# Designing a nanobody against a DUF3088 domain-containing protein

The target is a DUF3088 domain-containing protein from Bacteroidota.

Target sequence: MMEKLFLLKPDFQDVNRDAETKYFCPPCALIEGVLSFYPKLRNELAITYVDFVRPRPAIIELIGEENQGCPVLVLEDGSFLNETDAIIQHLTENYKIGQAH

Starting nanobody, numbered sequentially along the chain: QVQLVESGGGVVQTGDSLMLSCTVSGHTSSVRNTGWFRQTPRKQREFVAAILSKTGITIYGNSVKGRFTVSRDNAKNMVYLRMNSLKPEDTAVYFCAVVVRKGYNILKPKEYSYWGQGTQVTVSS

Predicted complex (target, then binder):
Amino acid sequence: MMEKLFLLKPDFQDVNRDAETKYFCPPCALIEGVLSFYPKLRNELAITYVDFVRPRPAIIELIGEENQGCPVLVLEDGSFLNETDAIIQHLTENYKIGQAH
Amino acid sequence: QVQLVESGGGVVQTGDSLMLSCTVSGHTSSVRNTGWFRQTPRKQREFVAAILSKTGITIYGNSVKGRFTVSRDNAKNMVYLRMNSLKPEDTAVYFCAVVVRKGYNILKPKEYSYWGQGTQVTVSS
Repeated sequence: MMEKLFLLKPDFQDVNRDAETKYFCPPCALIEGVLSFYPKLRNELAITYVDFVRPRPAIIELIGEENQGCPVLVLEDGSFLNETDAIIQHLTENYKIGQAH
Repeated sequence: QVQLVESGGGVVQTGDSLMLSCTVSGHTSSVRNTGWFRQTPRKQREFVAAILSKTGITIYGNSVKGRFTVSRDNAKNMVYLRMNSLKPEDTAVYFCAVVVRKGYNILKPKEYSYWGQGTQVTVSS
């Protein structure tokens, strides 16, 4: 079974900050950079891009309402990692890609 | 329902290696993950390493990656933590712990339902 990676779509608005500004998620962008360096990962991971606005149903159904933050990697046993460094380290150790320096 | 006993702690010098063991007994079929955490008196428990029961996937904390290795012997219901290139900063009480439920964050101590009593590791300069 493929592990599932959830990232925020870029160019989202956050009305609690500024209704006219578009944002991106820096931790998600870092992981997107790893995917850009190692495009084979796009065939080995089930990647879903979610909207900023909650609820995020695709995440909720796997790991619950309390764990909707992105980036998040859901493993096949239903466990998850939601810290960027831990996700990248997991990818470097379990997929054939380079190590983070 | 699950009992854990750590062993193998002790006093070593900087650069030494040490192997900790965790014996897991009781309802071991319910165990989804075995993790190692460590604690110093002034800090919260820090994630060290974990091994997932179903897949054997291993996860390491940033401070120990490349130096520590978690492994298991399913026939003996044992999980090991081999600690290489030890530093004074590794001085702590080391605990093994297990997760028995679905939908958990591997890194968070509060997800772990059963804990051992801990074993002291002291790394001298």

All structures and binding effects described here are inferred by computation, not observed in experiments.

Step 1. The nanobody receives Y104H/L107F, both in CDR3. Y104 hydrogen-bonds to target D77, packs against S79 and pairs its backbone with F80, while L107 lies against target L81 and E83. The substitutions are predicted to be very harmful, and the starting design remains the parent sequence. No reliable bound arrangement emerges. Histidine may cover too little surface, or phenylalanine may crowd the leucine's site.

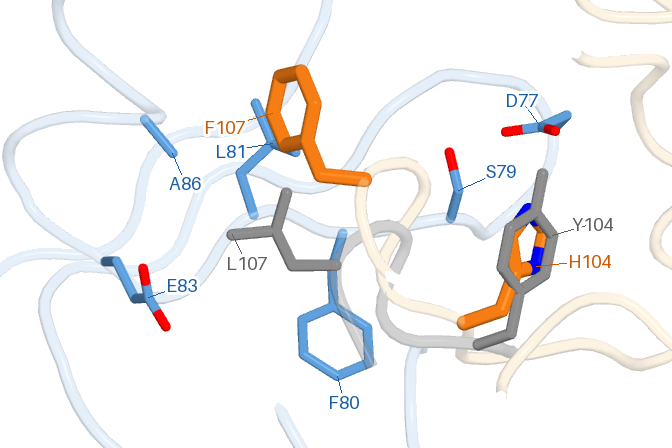
Y104H/L107F near target D77, S79, F80, L81 and E83, with old side chains gray, new ones orange and target residues blue. The close-ups each come from a single predicted structure, whose polar contacts are dashed; only those that persist from model to model count as bonds in the text.

Step 2. In T58Q/N105H, the CDR2 threonine only grazes target E93 and N94, whereas N105 in CDR3 packs on target F80 and hydrogen-bonds to N82. The pair is predicted to be harmless but no improvement, and is not kept. H105 preserves the asparagine's contacts, adds packing on target L81 and hydrogen-bonds to E83, while Q58 stays peripheral. Nanobody K108 loses its salt bridge to E83, so gain and loss may cancel.

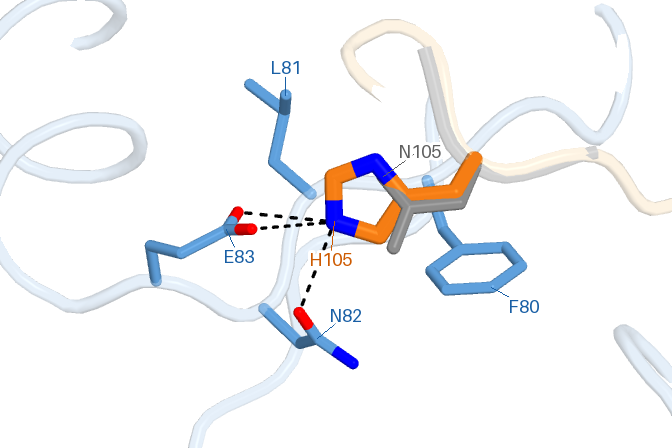
N105H with target F80, L81, N82 and E83.

Step 3. R32G/I57L changes a CDR1 arginine that brushes target D77 and a CDR2 isoleucine that rests on target L75 and H90. Predicted affinity falls sharply, and the parent sequence stands. The complex cannot be modelled with confidence. Glycine removes a positive charge near an acidic loop and leucine branches differently from isoleucine, so either could be responsible.

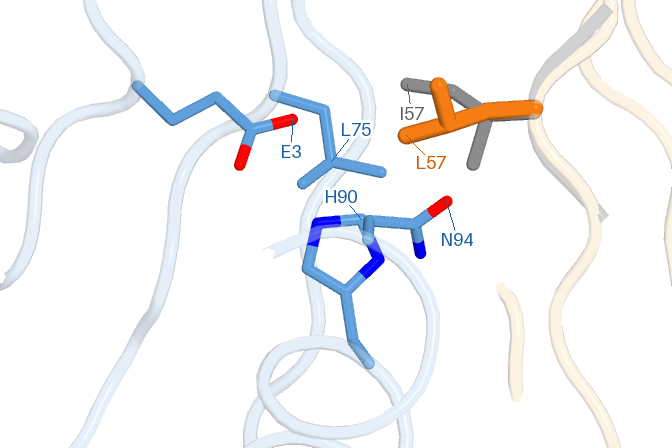
I57L with target L75, H90 and N94.

Step 4. The substitutions are I59M/E111D. I59 in CDR2 scarcely reaches target L81, and E111 in CDR3 has no lasting contact. Predicted binding is stronger, and this variant becomes the parent sequence. M59 packs on target L81 and H90, while D111 remains off the interface. Elsewhere, nanobody R32 hydrogen-bonds to the backbone of target D77, and K54 forms a salt bridge with target E76. Methionine's longer, flexible chain plausibly spans the gap between the target's strand and helix, although its effect is not separated from that of E111D.

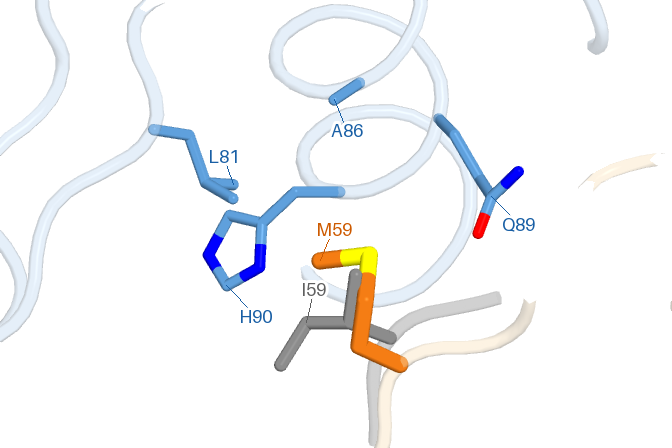
I59M with target L81, A86, Q89 and H90.

Step 5. R32N/I57S replaces the arginine now bonded to the backbone of target D77 and the isoleucine lying on target H90. The change is expected to hurt badly and is discarded. No dependable complex is obtained. Both new side chains are small and polar, so the arginine's reach and the isoleucine's nonpolar surface disappear together.

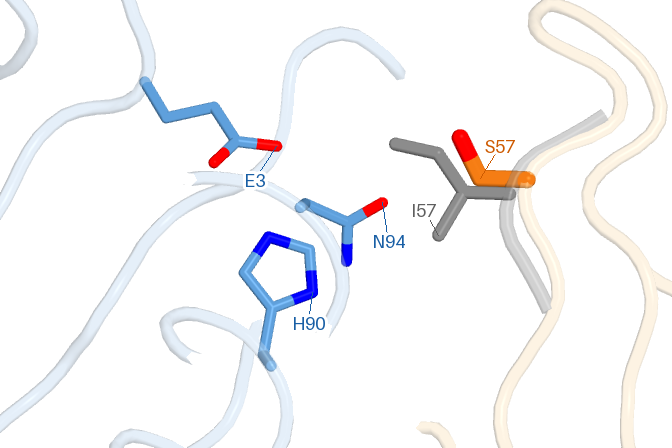
I57S with target H90 and N94.

Step 6. S29F/M59I/G103N alters all three CDRs. S29 makes no steady contact, M59 packs on target L81 and H90, and G103 forms a backbone hydrogen bond with target G78. Predicted binding is much weaker, so the parent sequence is retained. The model finds no convincing placement. Since the starting design docks with I59, that reversal alone is an unlikely explanation; asparagine may crowd the close backbone approach at 103.

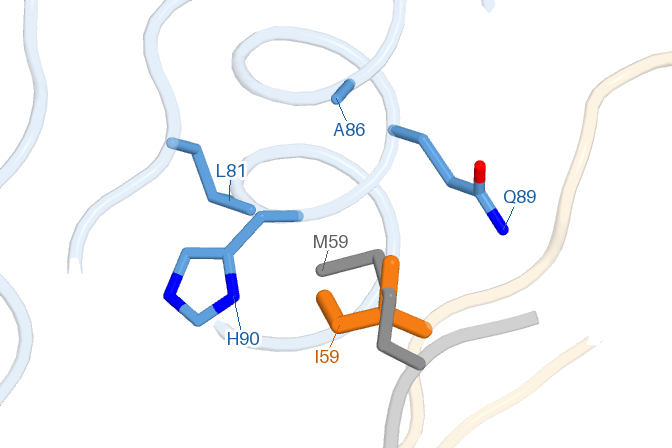
M59I with target L81, A86, Q89 and H90.

Step 7. In T55Y/L107I/K108G, the outgoing residues are a CDR2 threonine against target E76, a leucine against target L81 and a lysine salt-bridged to target E83. The combination is predicted to be strongly harmful and is dropped. The binding mode becomes uncertain. Added bulk at 55, branching near the backbone at 107 or a looser loop at 108 could each contribute.

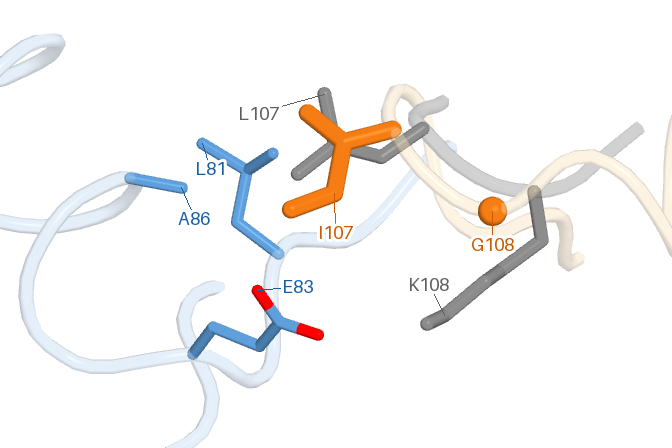
L107I/K108G with target L81, E83 and A86.

Step 8. Y104V/I106V changes the two CDR3 residues whose backbones pair with target F80. Y104 also contacts target D77 and S79, and I106 packs on S79 and L81. Predicted affinity falls, and the parent sequence is unchanged. Both valines keep the backbone pairing, but V104 reaches only S79 and V106 loses its packing. Nanobody M59 also shifts from target H90 to L75. Backbone bonds apparently hold the loop in register, while larger side chains add useful surface.

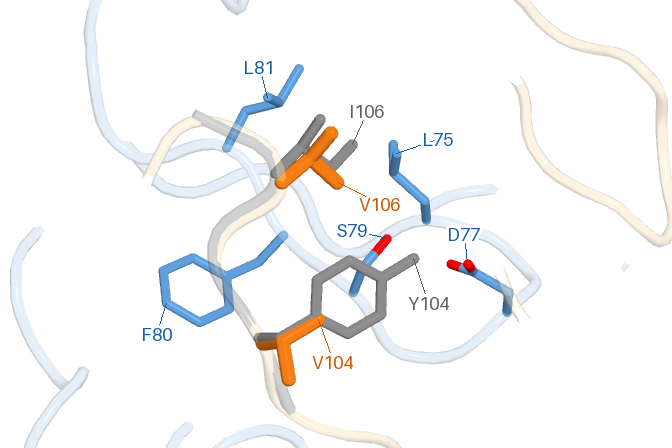
Y104V/I106V with target L75, D77, S79, F80 and L81.

Step 9. Next comes I57P/Y104W/L107A. I57 sits on target H90, Y104 lies along D77, S79 and F80, and L107 touches L81. Together the substitutions are expected to hurt severely, and none is kept. There is no trustworthy complex to inspect. Proline may distort CDR2 and alanine removes most of a hydrophobic side chain, so the result says little about tryptophan itself.

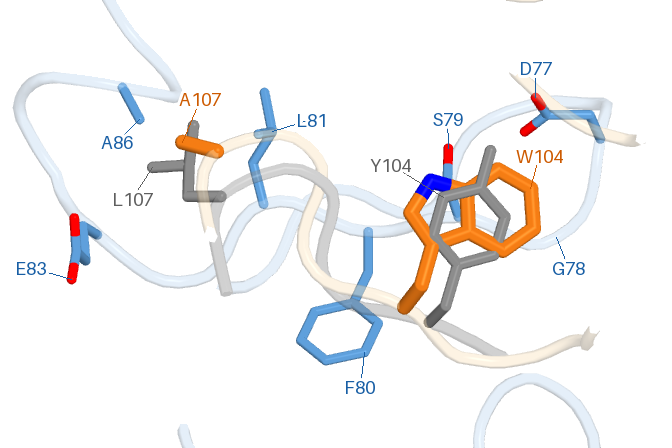
Y104W/L107A with target D77, G78, S79, F80, L81, E83 and A86.

Step 10. Y104W/K108D replaces the tyrosine hydrogen-bonded to target D77 and the lysine paired with target E83. Predicted affinity rises greatly, making this the new parent sequence. W104 packs across target D77, G78 and S79 and keeps the backbone bond to F80, while D108 has no steady partner. Nanobody M59 now reaches target Q89 and L107 reaches A86, although R32 loses its bond to D77. The broad indole ring probably gains more from packing than the tyrosine hydroxyl did from bonding, but K108D may share the credit. The salt bridge to E83 is dispensable in this setting.

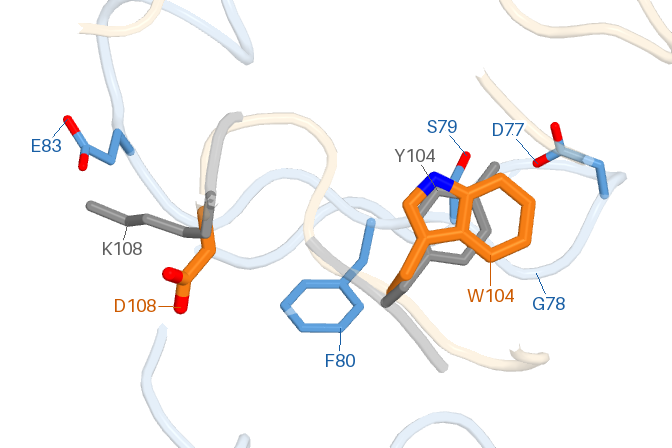
Y104W/K108D with target D77, G78, S79, F80 and E83.

Step 11. N105Y/I106R acts on the middle of the CDR3 contact, where N105 meets target F80 and N82, and I106 pairs with F80 and packs on S79 and L81. Predicted binding is far weaker, and the pair is rejected. No credible docking remains. Arginine would bring a charge against nonpolar L81, and tyrosine may be too long to reproduce the bond to N82.

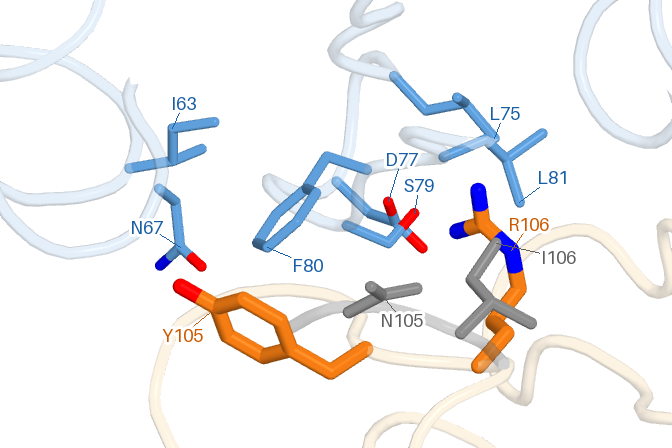
N105Y/I106R laid onto the parent's pose, near target S79, F80 and L81.

Step 12. M59I/W104Y restores two starting residues. M59 by now touches target L81, A86, Q89 and H90, and W104 covers D77 through S79. The reversal is predicted to be very harmful, so methionine and tryptophan stay. I59 contacts only target L81, and Y104 regains its hydrogen bond to D77 but leaves G78 uncovered. Because D108 and D111 are still present, the earlier gains appear to depend on M59, W104 or both, and not on the aspartates alone.

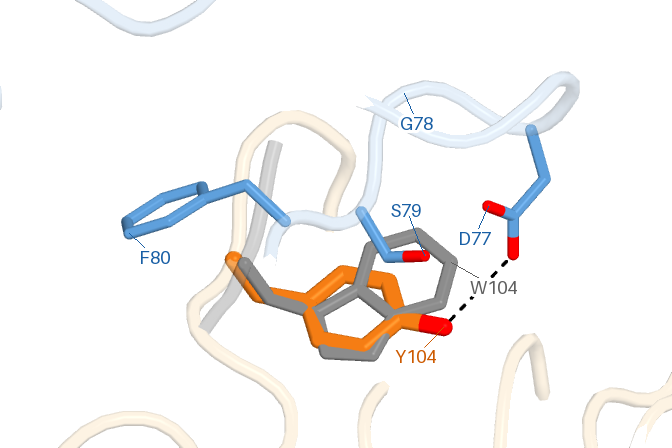
W104Y with target D77, G78, S79 and F80.

Step 13. M59W/W104K changes the same methionine, between target L81 and the Q89–H90 helix, and the same tryptophan, over target D77 to S79. Predicted affinity drops steeply, and the parent sequence holds. The nanobody cannot be placed reliably. A rigid indole may not fit where methionine bends, and lysine offers no flat packing face, even though its charge complements D77.

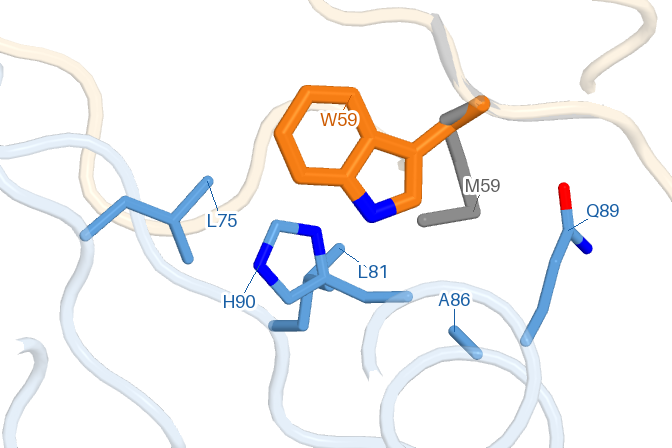
M59W laid onto the parent's pose, with target L75, L81, A86, Q89 and H90.

Step 14. G103A/P109A/S113D lies wholly within CDR3. G103 lightly touches target G78 and F80, and the other two residues have no persistent contacts. The set is predicted to be helpful and is carried forward as the parent sequence. A103 packs on target I63, and nanobody W104 adds a backbone hydrogen bond to target G78. A methyl group may fill a small space and steady the loop. A109 and D113 stay off the interface, but an indirect contribution cannot be excluded.

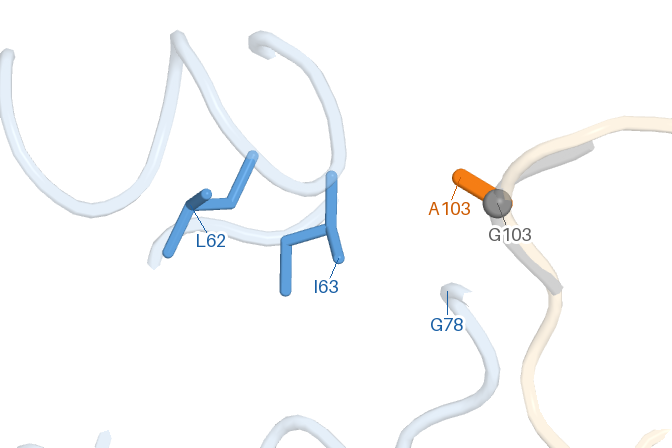
G103A with target L62, I63 and G78.

Step 15. In A103H/N105F/D111G, the alanine contacts target I63, the asparagine contacts F80 and N82, and the aspartate only skims F80. The substitutions are expected to hurt considerably and are set aside. No well-defined complex results. Histidine may overfill the space at 103, and phenylalanine cannot make a side-chain hydrogen bond to N82. The part played by G111 is unclear.

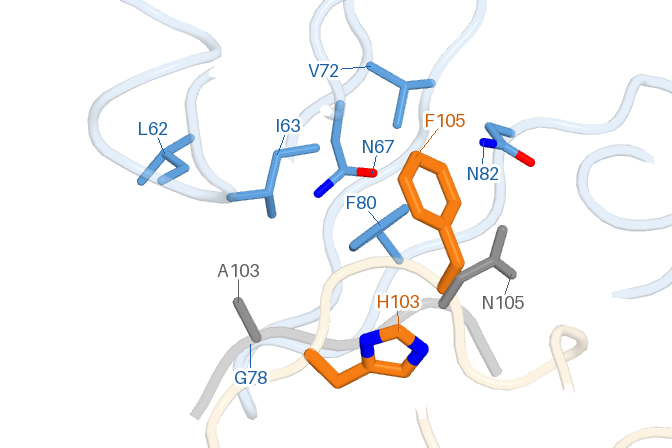
A103H/N105F laid onto the parent's pose, near target I63, G78, F80 and N82.

Step 16. I57S/W104Y replaces the isoleucine on target H90 and the tryptophan that packs on target D77 to S79 and bonds to the G78 and F80 backbones. Predicted binding weakens greatly, leaving the parent sequence in place. S57 merely grazes target N94, and Y104 bonds to D77 but loses G78. Nanobody K54 and T55 also let go of target D77 and E76. Reduced packing in both loops is the likely cause.

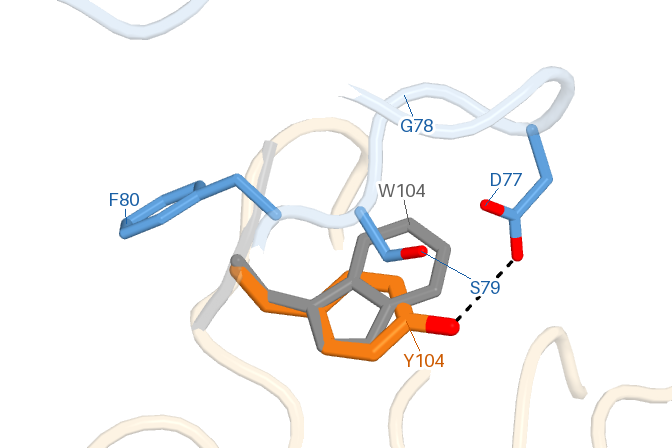
W104Y with target D77, G78, S79 and F80.

Step 17. L52A/K54L changes two CDR2 residues. L52 makes glancing contact with target L75, D77 and S79, and K54 lies against D77. The pair is predicted to be highly harmful and is not adopted. The nanobody shifts, bringing A52 against target E61 and L54 against target P57 and E61, and W104 loses its backbone bond to G78. The lysine's charge beside the acidic loop, or the leucine's bulk, may help set the original orientation.

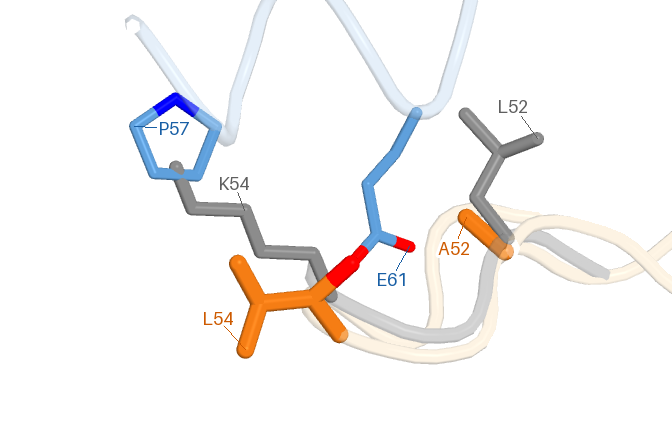
L52A/K54L near target P57 and E61, with the old nanobody laid onto the new pose.

Step 18. L52F/T58V alters the leucine that skirts target L75, D77 and S79 and the threonine that brushes target E93. Predicted affinity falls markedly, and the parent sequence is kept. F52 touches the target no more firmly, and V58 has no steady contact. Nanobody T55, I57 and M59 lose their packing on target E76, H90 and A86, respectively. The contacts at the substituted positions do not explain so large a loss, which may reflect a change in the shape of CDR2.

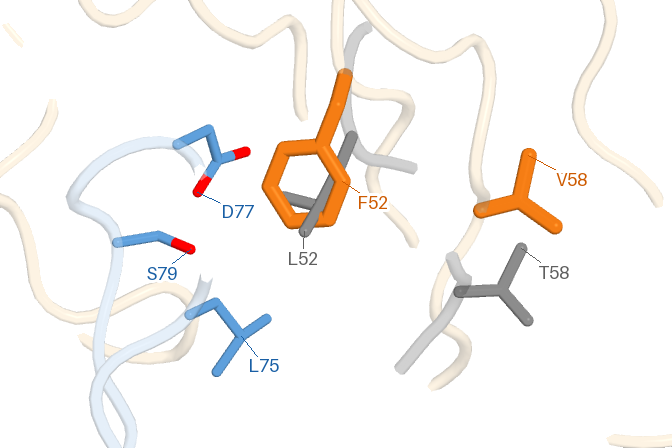
L52F/T58V with target L75, D77 and S79.

The best design is the one from step 14, which carries I59M/G103A/Y104W/K108D/P109A/E111D/S113D. It has a confidently modelled interface and is predicted to bind far more strongly than the starting nanobody.

Final sequence: QVQLVESGGGVVQTGDSLMLSCTVSGHTSSVRNTGWFRQTPRKQREFVAAILSKTGITMYGNSVKGRFTVSRDNAKNMVYLRMNSLKPEDTAVYFCAVVVRKAWNILDAKDYDYWGQGTQVTVSS

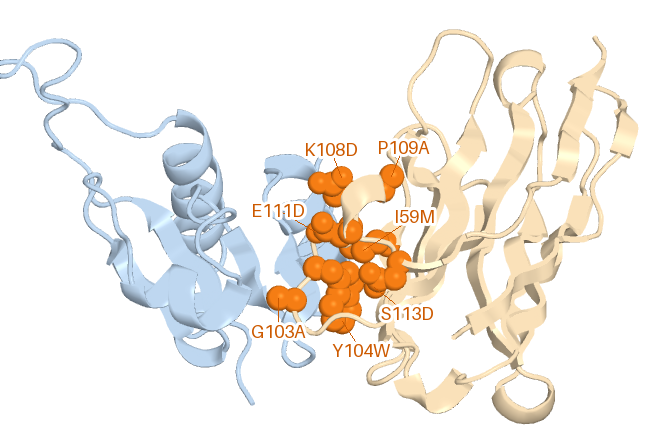
The final complex, with the target pale blue, the nanobody pale orange and side chains that differ from the start as orange spheres.

For this target, the predictions favor a CDR3 that pairs its backbone with target G78 and F80 and covers the surrounding surface. The preferred arrangement has a small residue at 103 against target I63, tryptophan at 104 over D77 to S79, and a compact hydrogen-bonding residue at 105 for N82, either asparagine or, in an earlier background, histidine. Isoleucine at 106 and leucine at 107 supply nonpolar contact with target L81 and A86. A salt bridge from 108 to target E83 is not required.

In CDR2, the predictions favor flexible methionine at 59 between target L81 and the helix bearing A86, Q89 and H90, with isoleucine at 57 on H90. L52, K54 and T55 are best retained beside the target's acidic E76–D77 loop. Framework residues Y60, N62 and K65 add polar contacts to target Q89, D85 and E93, though they were never varied. Because every step combined substitutions, the cautions for single positions are inferences: avoid large side chains at 103, smaller or charged ones at 104 and 106, long aromatic ones at 105, and changes of size or branching at 52, 57, 59 and 107.